Scientist: An arginine on a strand of the target, a bacterial DsrE family protein, sits just past the end of a helix. Our nanobody starts at that site, and both chains are numbered sequentially, without an antibody scheme.

The target is: MHGDKHHDHHEHHGSDDERGRKRRTTIVISRHGMGDAPAELSLKLVQSHLGLLDADDRVPYAICLYGEGVKLAVEGSAVLDELRSLAAKGARVVVCTTCLNFFGLADRLQAGAAGSMKDIVEMQWNAKRVITL

The starting binder is: QVQLVESGGGLVQAGGSLRLSCAASGFTVSDYIMRWYRQAPGKEREWVAAIYSNDGSTYYADSVKGRFTISRDNAKNTVYLQMNSLKPEDTAVYYCNVADYWGRPPFPEYWGQGTQVTVSA

This is the structural model for those sequences.
């Protein structure tokens, strides 16, 4: 029976889980853009936000995309390069499978990986801070 | 079972070169984003380079761009980090990492035990 898990297998826990959670930021994007605004502005804002994260190497623990937010991770998205770069730097870019299937976009995914709502909940729950754009 | 084994570290003079290897088992390296990180004494672990799963796109930290090259050999299931023009500030333990299990995030991150690189002035 491997008890402590937290703080990991290991050592660190209390150490590693606690320290890991202390630093973790999860970003949630539930729309094709940022904020409650006309589509052109909303998309411009999410481009600006993700671009600044990428340029400053502010790599979140996770970026969770659901609802129309899944459109940001598919072919033709204006933020595809930023999402791919953040994922390369270690961000877990999770794109809701149910949403991809609803929009018929599963075969066009170009950034991150398709994941379940259970995965999204886990990434939110494992973060110290969740920021919804 | 997933394992990552780094090798190729050592002591080298500034300006020199080393090639690190990360031999992977339990998964296919081309199916995942494979990464190198490093940790210098007293500092936090920092990302160095990554190679993207399907298309093999490569990404580098600004501090190593133009000097380091990440690559992979799918037949050997191995990822490499070619380090040229080494500087004393590159001194660190280098770790291989895989995390974005295709189709199944979030998943446990897997790390190797690391290989020491020491660059003398």
């Amino acid at each position: 029976m491997h008890g402590d898990k937290h703080h990991d297998h290991h050592e660190h826990h209390g150490s590693d889980d606690e320290r890991g959670r202390k630093r973790r930021t999860t970003i949630v994007i539930s729309r094709h853009g940022m904020g409650d605004a006309p589509a052109e502005l909303s998309l411009k804002l999410v481009q600006s936000h993700l671009g600044l994260l990428d340029a400053d190497d502010r790599v979140p623990y996770a970026i969770c995309l659901y609802g129309e937010g899944v459109k940001l991770a598919v072919e033709g998205s204006a933020v595809l390069d930023e999402l791919r770069s953040l994922a390369a730097k270690g961000a877990r870019v999770v794109v809701c499978t149910t949403c991809l299937n609803f929009f018929g976009l599963a075969d066009r995914l170009q950034a991150g990986a398709a994941g379940s709502m259970k995965d999204i909940v886990e990434m939110q729950w494992n973060a110290k801070r969740v920021i919804t754009l | 079972q997933v394992q990552l084994v780094e090798s190729g570290g050592g002591l080298v003079q500034a300006g020199g070169s080393l090639r690190l290897s990360c031999a992977a088992s339990g998964f296919t390296v081309s199916d995942y984003i494979m990464r190198w990180y490093r940790q210098a004494p007293g500092k936090e672990r920092e990302w160095v380079a990554a190679i993207y799963s399907n298309d093999g796109s490569t990404y580098y930290a600004d501090s190593v761009k133009g000097r380091f090259t990440i690559s992979r050999d799918n037949a050997k299931n191995t990822v490499y980090l070619q380090m040229n023009s080494l500087k004393p500030e590159d001194t660190a333990v280098y770790y291989c990492n895989v995390a974005d299990y295709w189709g199944r995030p979030p998943f446990p991150e897997y790390w190797g035990q690391g290989t020491q690189v020491t660059v003398s002035a």

How do they meet?

Colleague: The structures here are computed, so every effect on binding is a prediction and none is a measurement. That arginine, Arg92, forms a salt bridge with Glu109 in the binder's CDR3. Binder Arg35, Tyr37 and Trp47 hydrogen-bond to the target backbone at the helix end, Ala87 to Lys89. In CDR2, Tyr52 lies against target Arg84 and Asp55 pairs with its charge. Each round modifies the best design so far, the template.

Scientist: What do G103S and R104N do in CDR3?

Colleague: The variant is predicted to bind far worse, and the template stays. Neither original residue holds a steady target contact, yet the variant cannot be placed reliably. The contacts don't explain this, though the loop may need glycine's backbone freedom.

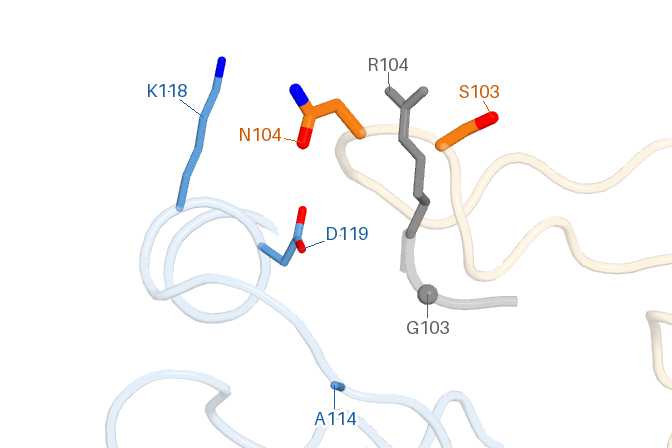
G103S and R104N are overlaid on the template's pose near target Ala114, Lys118 and Asp119, with old side chains gray, new ones orange and target residues blue. The close-ups each come from a single predicted structure, whose polar contacts are dashed; only those that persist from model to model count as bonds in the text.

Scientist: And Y59W in CDR2 with G103K?

Colleague: Predicted binding is weaker, so neither is kept. Tryptophan retains the tyrosine's contacts with target Ser85 and Ala88 and adds Arg84, while the lysine finds no steady partner. The binder shifts, bringing its Tyr101 to target Arg92 and its Arg104 to target Asp119. These added contacts leave the loss unexplained.

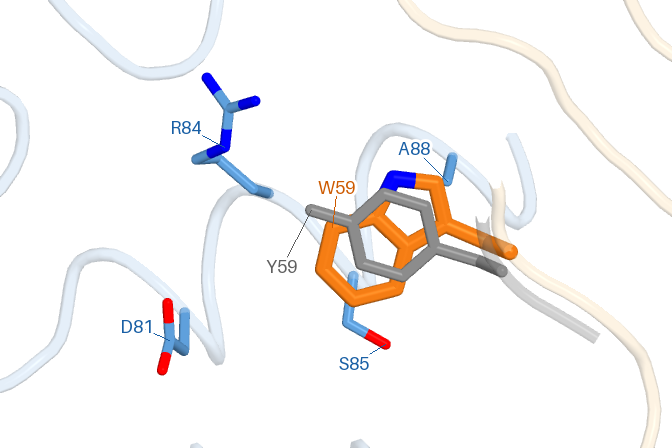
Y59W is shown with target Asp81, Arg84, Ser85 and Ala88.

Scientist: What about P106F and F107W in CDR3?

Colleague: The modelled interface improves, and both enter the template. The old residues only graze the target. In an adjusted pose, binder Phe106 rests against target Glu122, and binder Trp107 covers target Arg92, Val93, Val94, Ala113 and Met123. The broad indole probably suits this largely nonpolar patch, although the round doesn't separate the two substitutions.

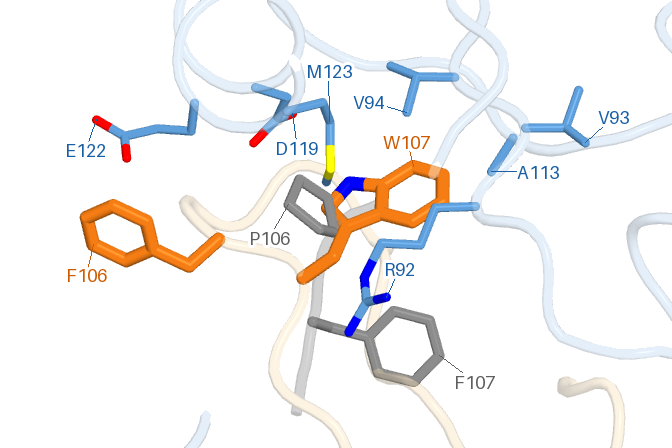
P106F and F107W appear with target Arg92, Val93, Val94, Ala113, Glu122 and Met123.

Scientist: How does R104K fare?

Colleague: It is predicted to bind more weakly and is dropped. Both side chains are positive, and both merely brush target Asp119. The pose moves, but the contacts offer no clear cause.

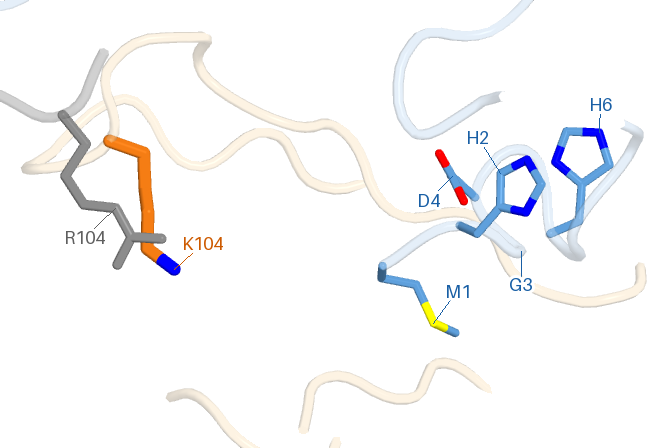
R104K is drawn with target Met1, His2, Gly3, Asp4 and His6.

Scientist: Suppose we combine R35L in CDR1 with W107R and E109D in CDR3?

Colleague: That is predicted to destabilize the complex greatly, leaving no dependable pose, so the template stands. Leucine cannot replace the arginine's hydrogen bonds to the backbone of target Ala87 and Ala88. W107R puts a charge where the indole covered nonpolar surface, and E109D shortens a side chain that now scarcely reaches target Arg92. The first two look costly, but their shares are unknown.

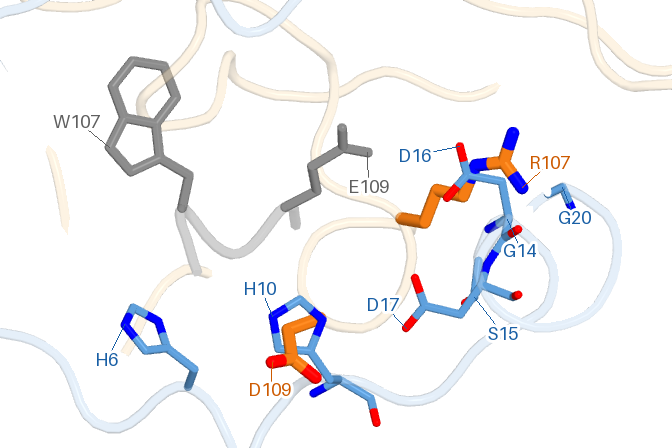
W107R and E109D are superimposed on the template's pose, with target His6, His10, Asp16 and Asp17.

Scientist: What happens with I33A in CDR1 and D55Y in CDR2?

Colleague: Predicted binding is much weaker, and both are discarded. In the template, Ile33 sits against target Ala87 and Ala88, and Asp55 forms a salt bridge with target Arg84. Trimming one and neutralizing the other plausibly removes both supports, and the variant's placement becomes uncertain.

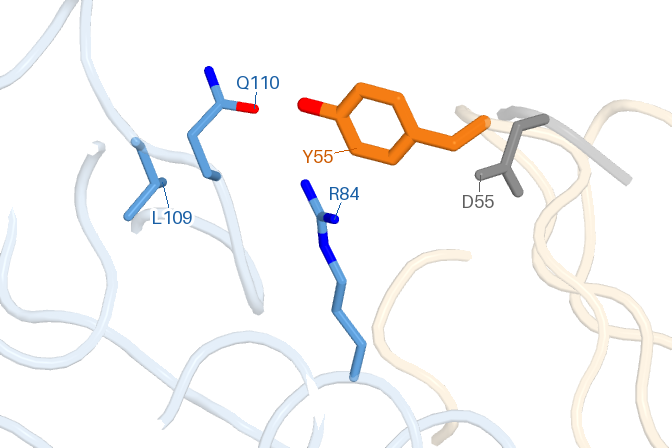
D55Y is shown beside target Arg84, Leu109 and Gln110.

Scientist: And A99F, at the start of CDR3?

Colleague: It is predicted to bind more tightly and joins the template. Alanine has no lasting contact, whereas phenylalanine, with a shift in pose, reaches target Gly90 and Arg92. Glycine leaves its backbone exposed and arginine has a long hydrocarbon stem, so together they probably make a good seat for a flat ring.

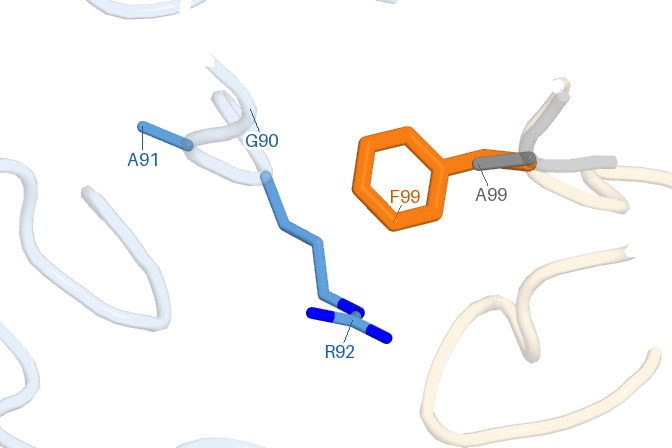
A99F appears with target Gly90, Ala91 and Arg92.

Scientist: What comes of S57G in CDR2 together with F99Y and W107F?

Colleague: The modelled interface deteriorates sharply, and none carries forward. Glycine loses the serine's hydrogen bond to target Arg84. As the pose moves, binder Phe107 keeps target Val94, Ala113 and Met123 but loses Val93 and Arg92, including a backbone hydrogen bond to the latter. Binder Tyr99 gains hydrogen bonds to target Gly90 and Arg92, which apparently cannot compensate.

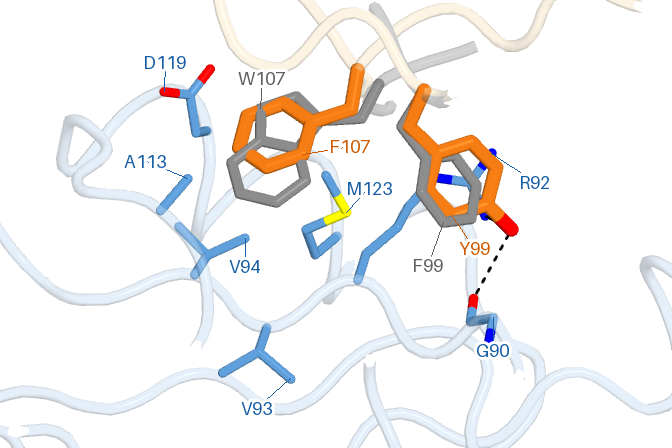
F99Y and W107F are drawn with target Gly90, Arg92, Val93, Val94, Ala113 and Met123.

Scientist: How about F99E with F106L?

Colleague: The pair is predicted to bind far more weakly, so the template holds. Glutamate trades the ring's packing for a salt bridge with target Arg92. Leucine still meets target Glu122 but loses Asn126, and in the shifted pose binder positions 106 and 107 both lose their backbone hydrogen bonds to that arginine. A charge pair seems a poor exchange for this close fit.

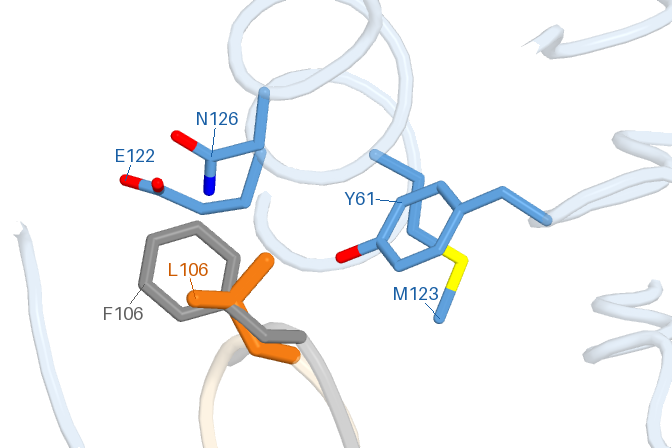
F106L is shown with target Tyr61, Glu122, Met123 and Asn126.

Scientist: What does S57R do?

Colleague: It is predicted to bind worse, and serine stays. The arginine forms a salt bridge with target Asp81, but the binder moves, and its positions 57 and 59 both stop hydrogen-bonding to target Arg84. A small polar side chain may fit that network better.

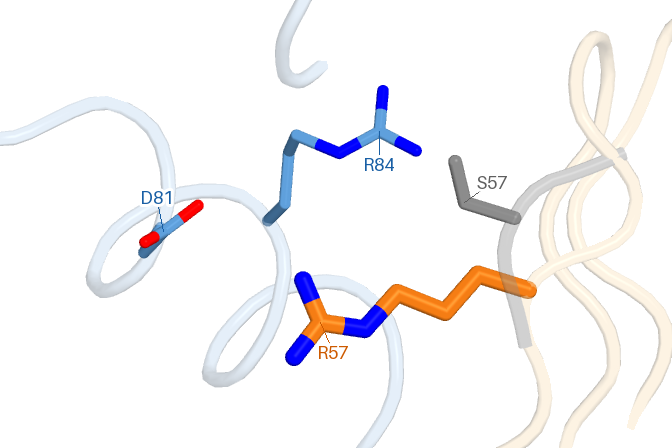
S57R appears with target Asp81 and Arg84.

Scientist: And R35V with E109N?

Colleague: Predicted binding is far weaker, with no trustworthy pose, and neither is adopted. Valine's side chain cannot hydrogen-bond to the backbone of target Ala87 and Ala88. Asparagine lacks the charge for the salt bridge that this template's Glu109 makes with target Arg92. Either loss could matter.

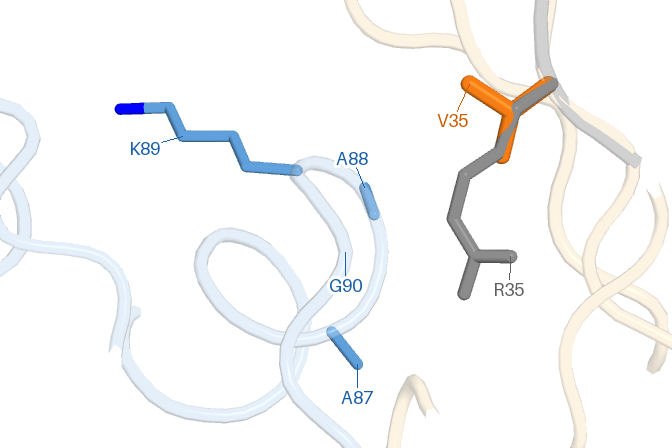
R35V is overlaid on the template's pose beside target Ala87, Ala88, Lys89 and Gly90.

Scientist: What about R104S?

Colleague: Predicted binding is essentially unchanged, so the template keeps arginine. That residue has no steady partner here, and serine only skims target Asp119. Binder Glu44 gains a salt bridge with target Arg23, and binder Trp107 a hydrogen bond to target Asp119, without evident benefit.

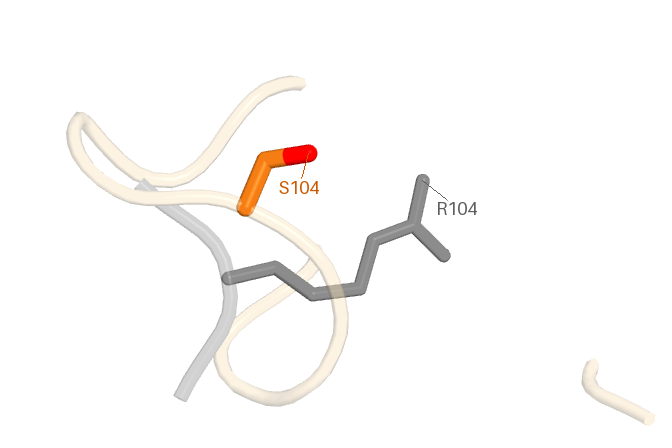
R104S is shown with no target residue near enough to draw.

Scientist: What if F106P restores the proline?

Colleague: It is predicted to bind about equally well, and phenylalanine remains. The pose shifts, but proline preserves the backbone hydrogen bond to target Arg92 and the contact with Glu122, exchanging Asn126 for Met123. This suggests that tryptophan supplies most of the earlier gain from P106F and F107W.

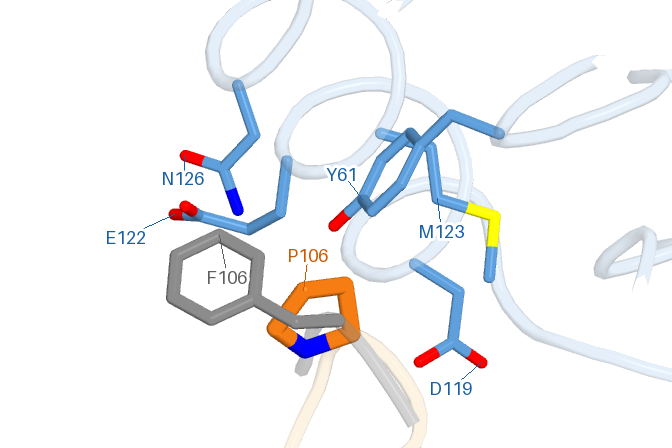
F106P is drawn with target Tyr61, Asp119, Glu122, Met123 and Asn126.

Scientist: And F106P alongside W102G and P108A, all in CDR3?

Colleague: Together they are predicted to stabilize the complex, and this becomes the template. Binder Pro106 settles against target Asp119 and Glu122 in a shifted pose, without the hydrogen bond to Arg92. Binder position 102 has no steady contact before or after, and Ala108 gives up proline's faint touch on target Arg92. Since F106P alone is neutral, the other substitutions probably contribute, perhaps by letting the loop rearrange, but the contacts don't establish how.

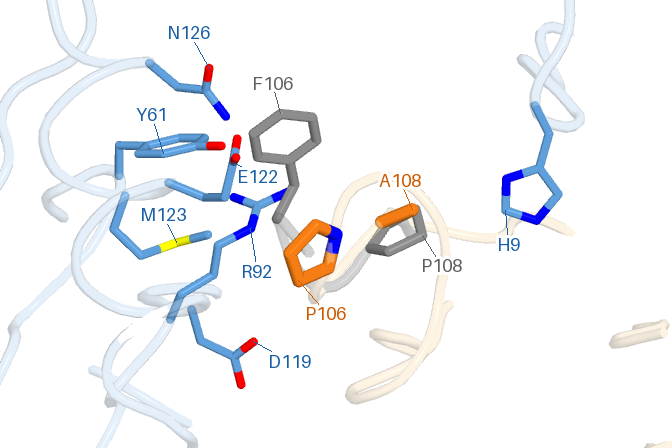
F106P and P108A appear with target Arg92, Asp119, Glu122, Met123 and Asn126.

Scientist: How does Y59D turn out?

Colleague: It is predicted to bind much worse and is set aside. The tyrosine hydrogen-bonds to target Arg84 and lies along Arg84, Ser85 and Ala88. Aspartate complements the arginine's charge but is probably too small to cover that helix face, and no reliable pose emerges.

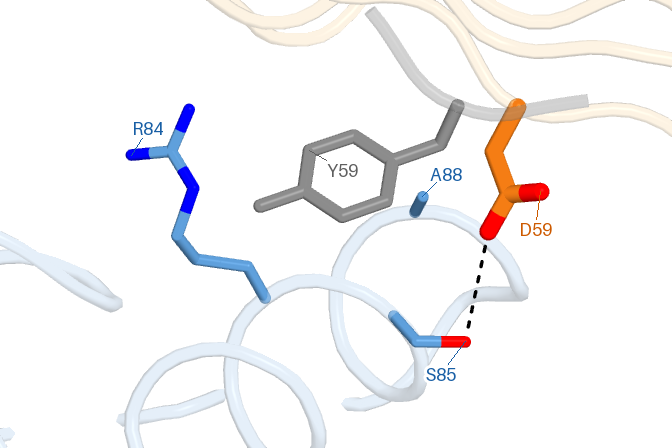
Y59D is shown with target Arg84, Ser85 and Ala88.

Scientist: What about R35L with P106N?

Colleague: The modelled interface deteriorates severely, with no convincing placement, so neither is retained. Leucine again removes the hydrogen-bond donors facing target Ala87 and Ala88, while asparagine replaces the rigid ring resting on target Asp119 and Glu122. Every variant lacking binder Arg35 fares very poorly, which implicates it, though it is never changed alone.

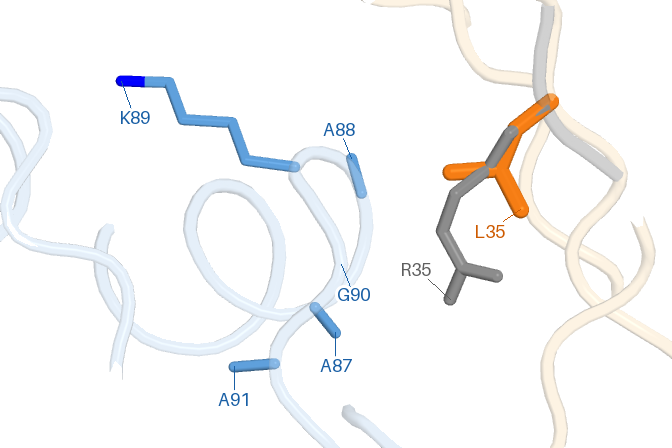
R35L is superimposed on the template's pose beside target Ala87 through Ala91.

Scientist: Which design comes out best overall?

Colleague: The one carrying A99F, W102G, F107W and P108A, with position 106 back at its original proline. It is predicted to bind far better than the start, and its interface is modelled with confidence.

Its sequence is: QVQLVESGGGLVQAGGSLRLSCAASGFTVSDYIMRWYRQAPGKEREWVAAIYSNDGSTYYADSVKGRFTISRDNAKNTVYLQMNSLKPEDTAVYYCNVFDYGGRPPWAEYWGQGTQVTVSA

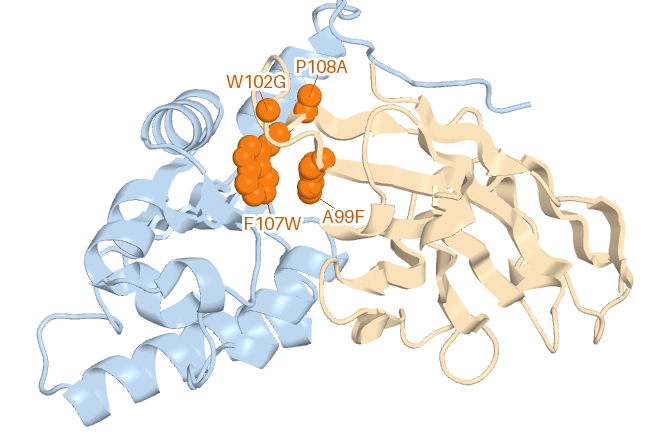
The whole final complex shows the target in pale blue and the binder in pale orange, with side chains that differ from the start as orange spheres.

Scientist: So what does this target want from a binder?

Colleague: The predictions favor hydrogen-bond donors at the target's helix end, supplied by binder Arg35, Tyr37 and Trp47, with nonpolar Ile33 alongside. Around target Arg84, they favor a binder with acidic Asp55, small polar Ser57, and tyrosines at 52 and 59. In CDR3 they favor two aromatics: Phe99 against target Gly90 and Arg92, and Trp107 across the strand patch from target Arg92 to Val94 and Ala113. Binder position 106 accepts proline or phenylalanine.

They argue against aliphatic replacements at binder position 35, acids in place of the rings at 59 and 99, and a smaller or charged residue at 107, though most of those warnings come from combined substitutions. They also discourage giving up existing packing or hydrogen bonds for a new salt bridge.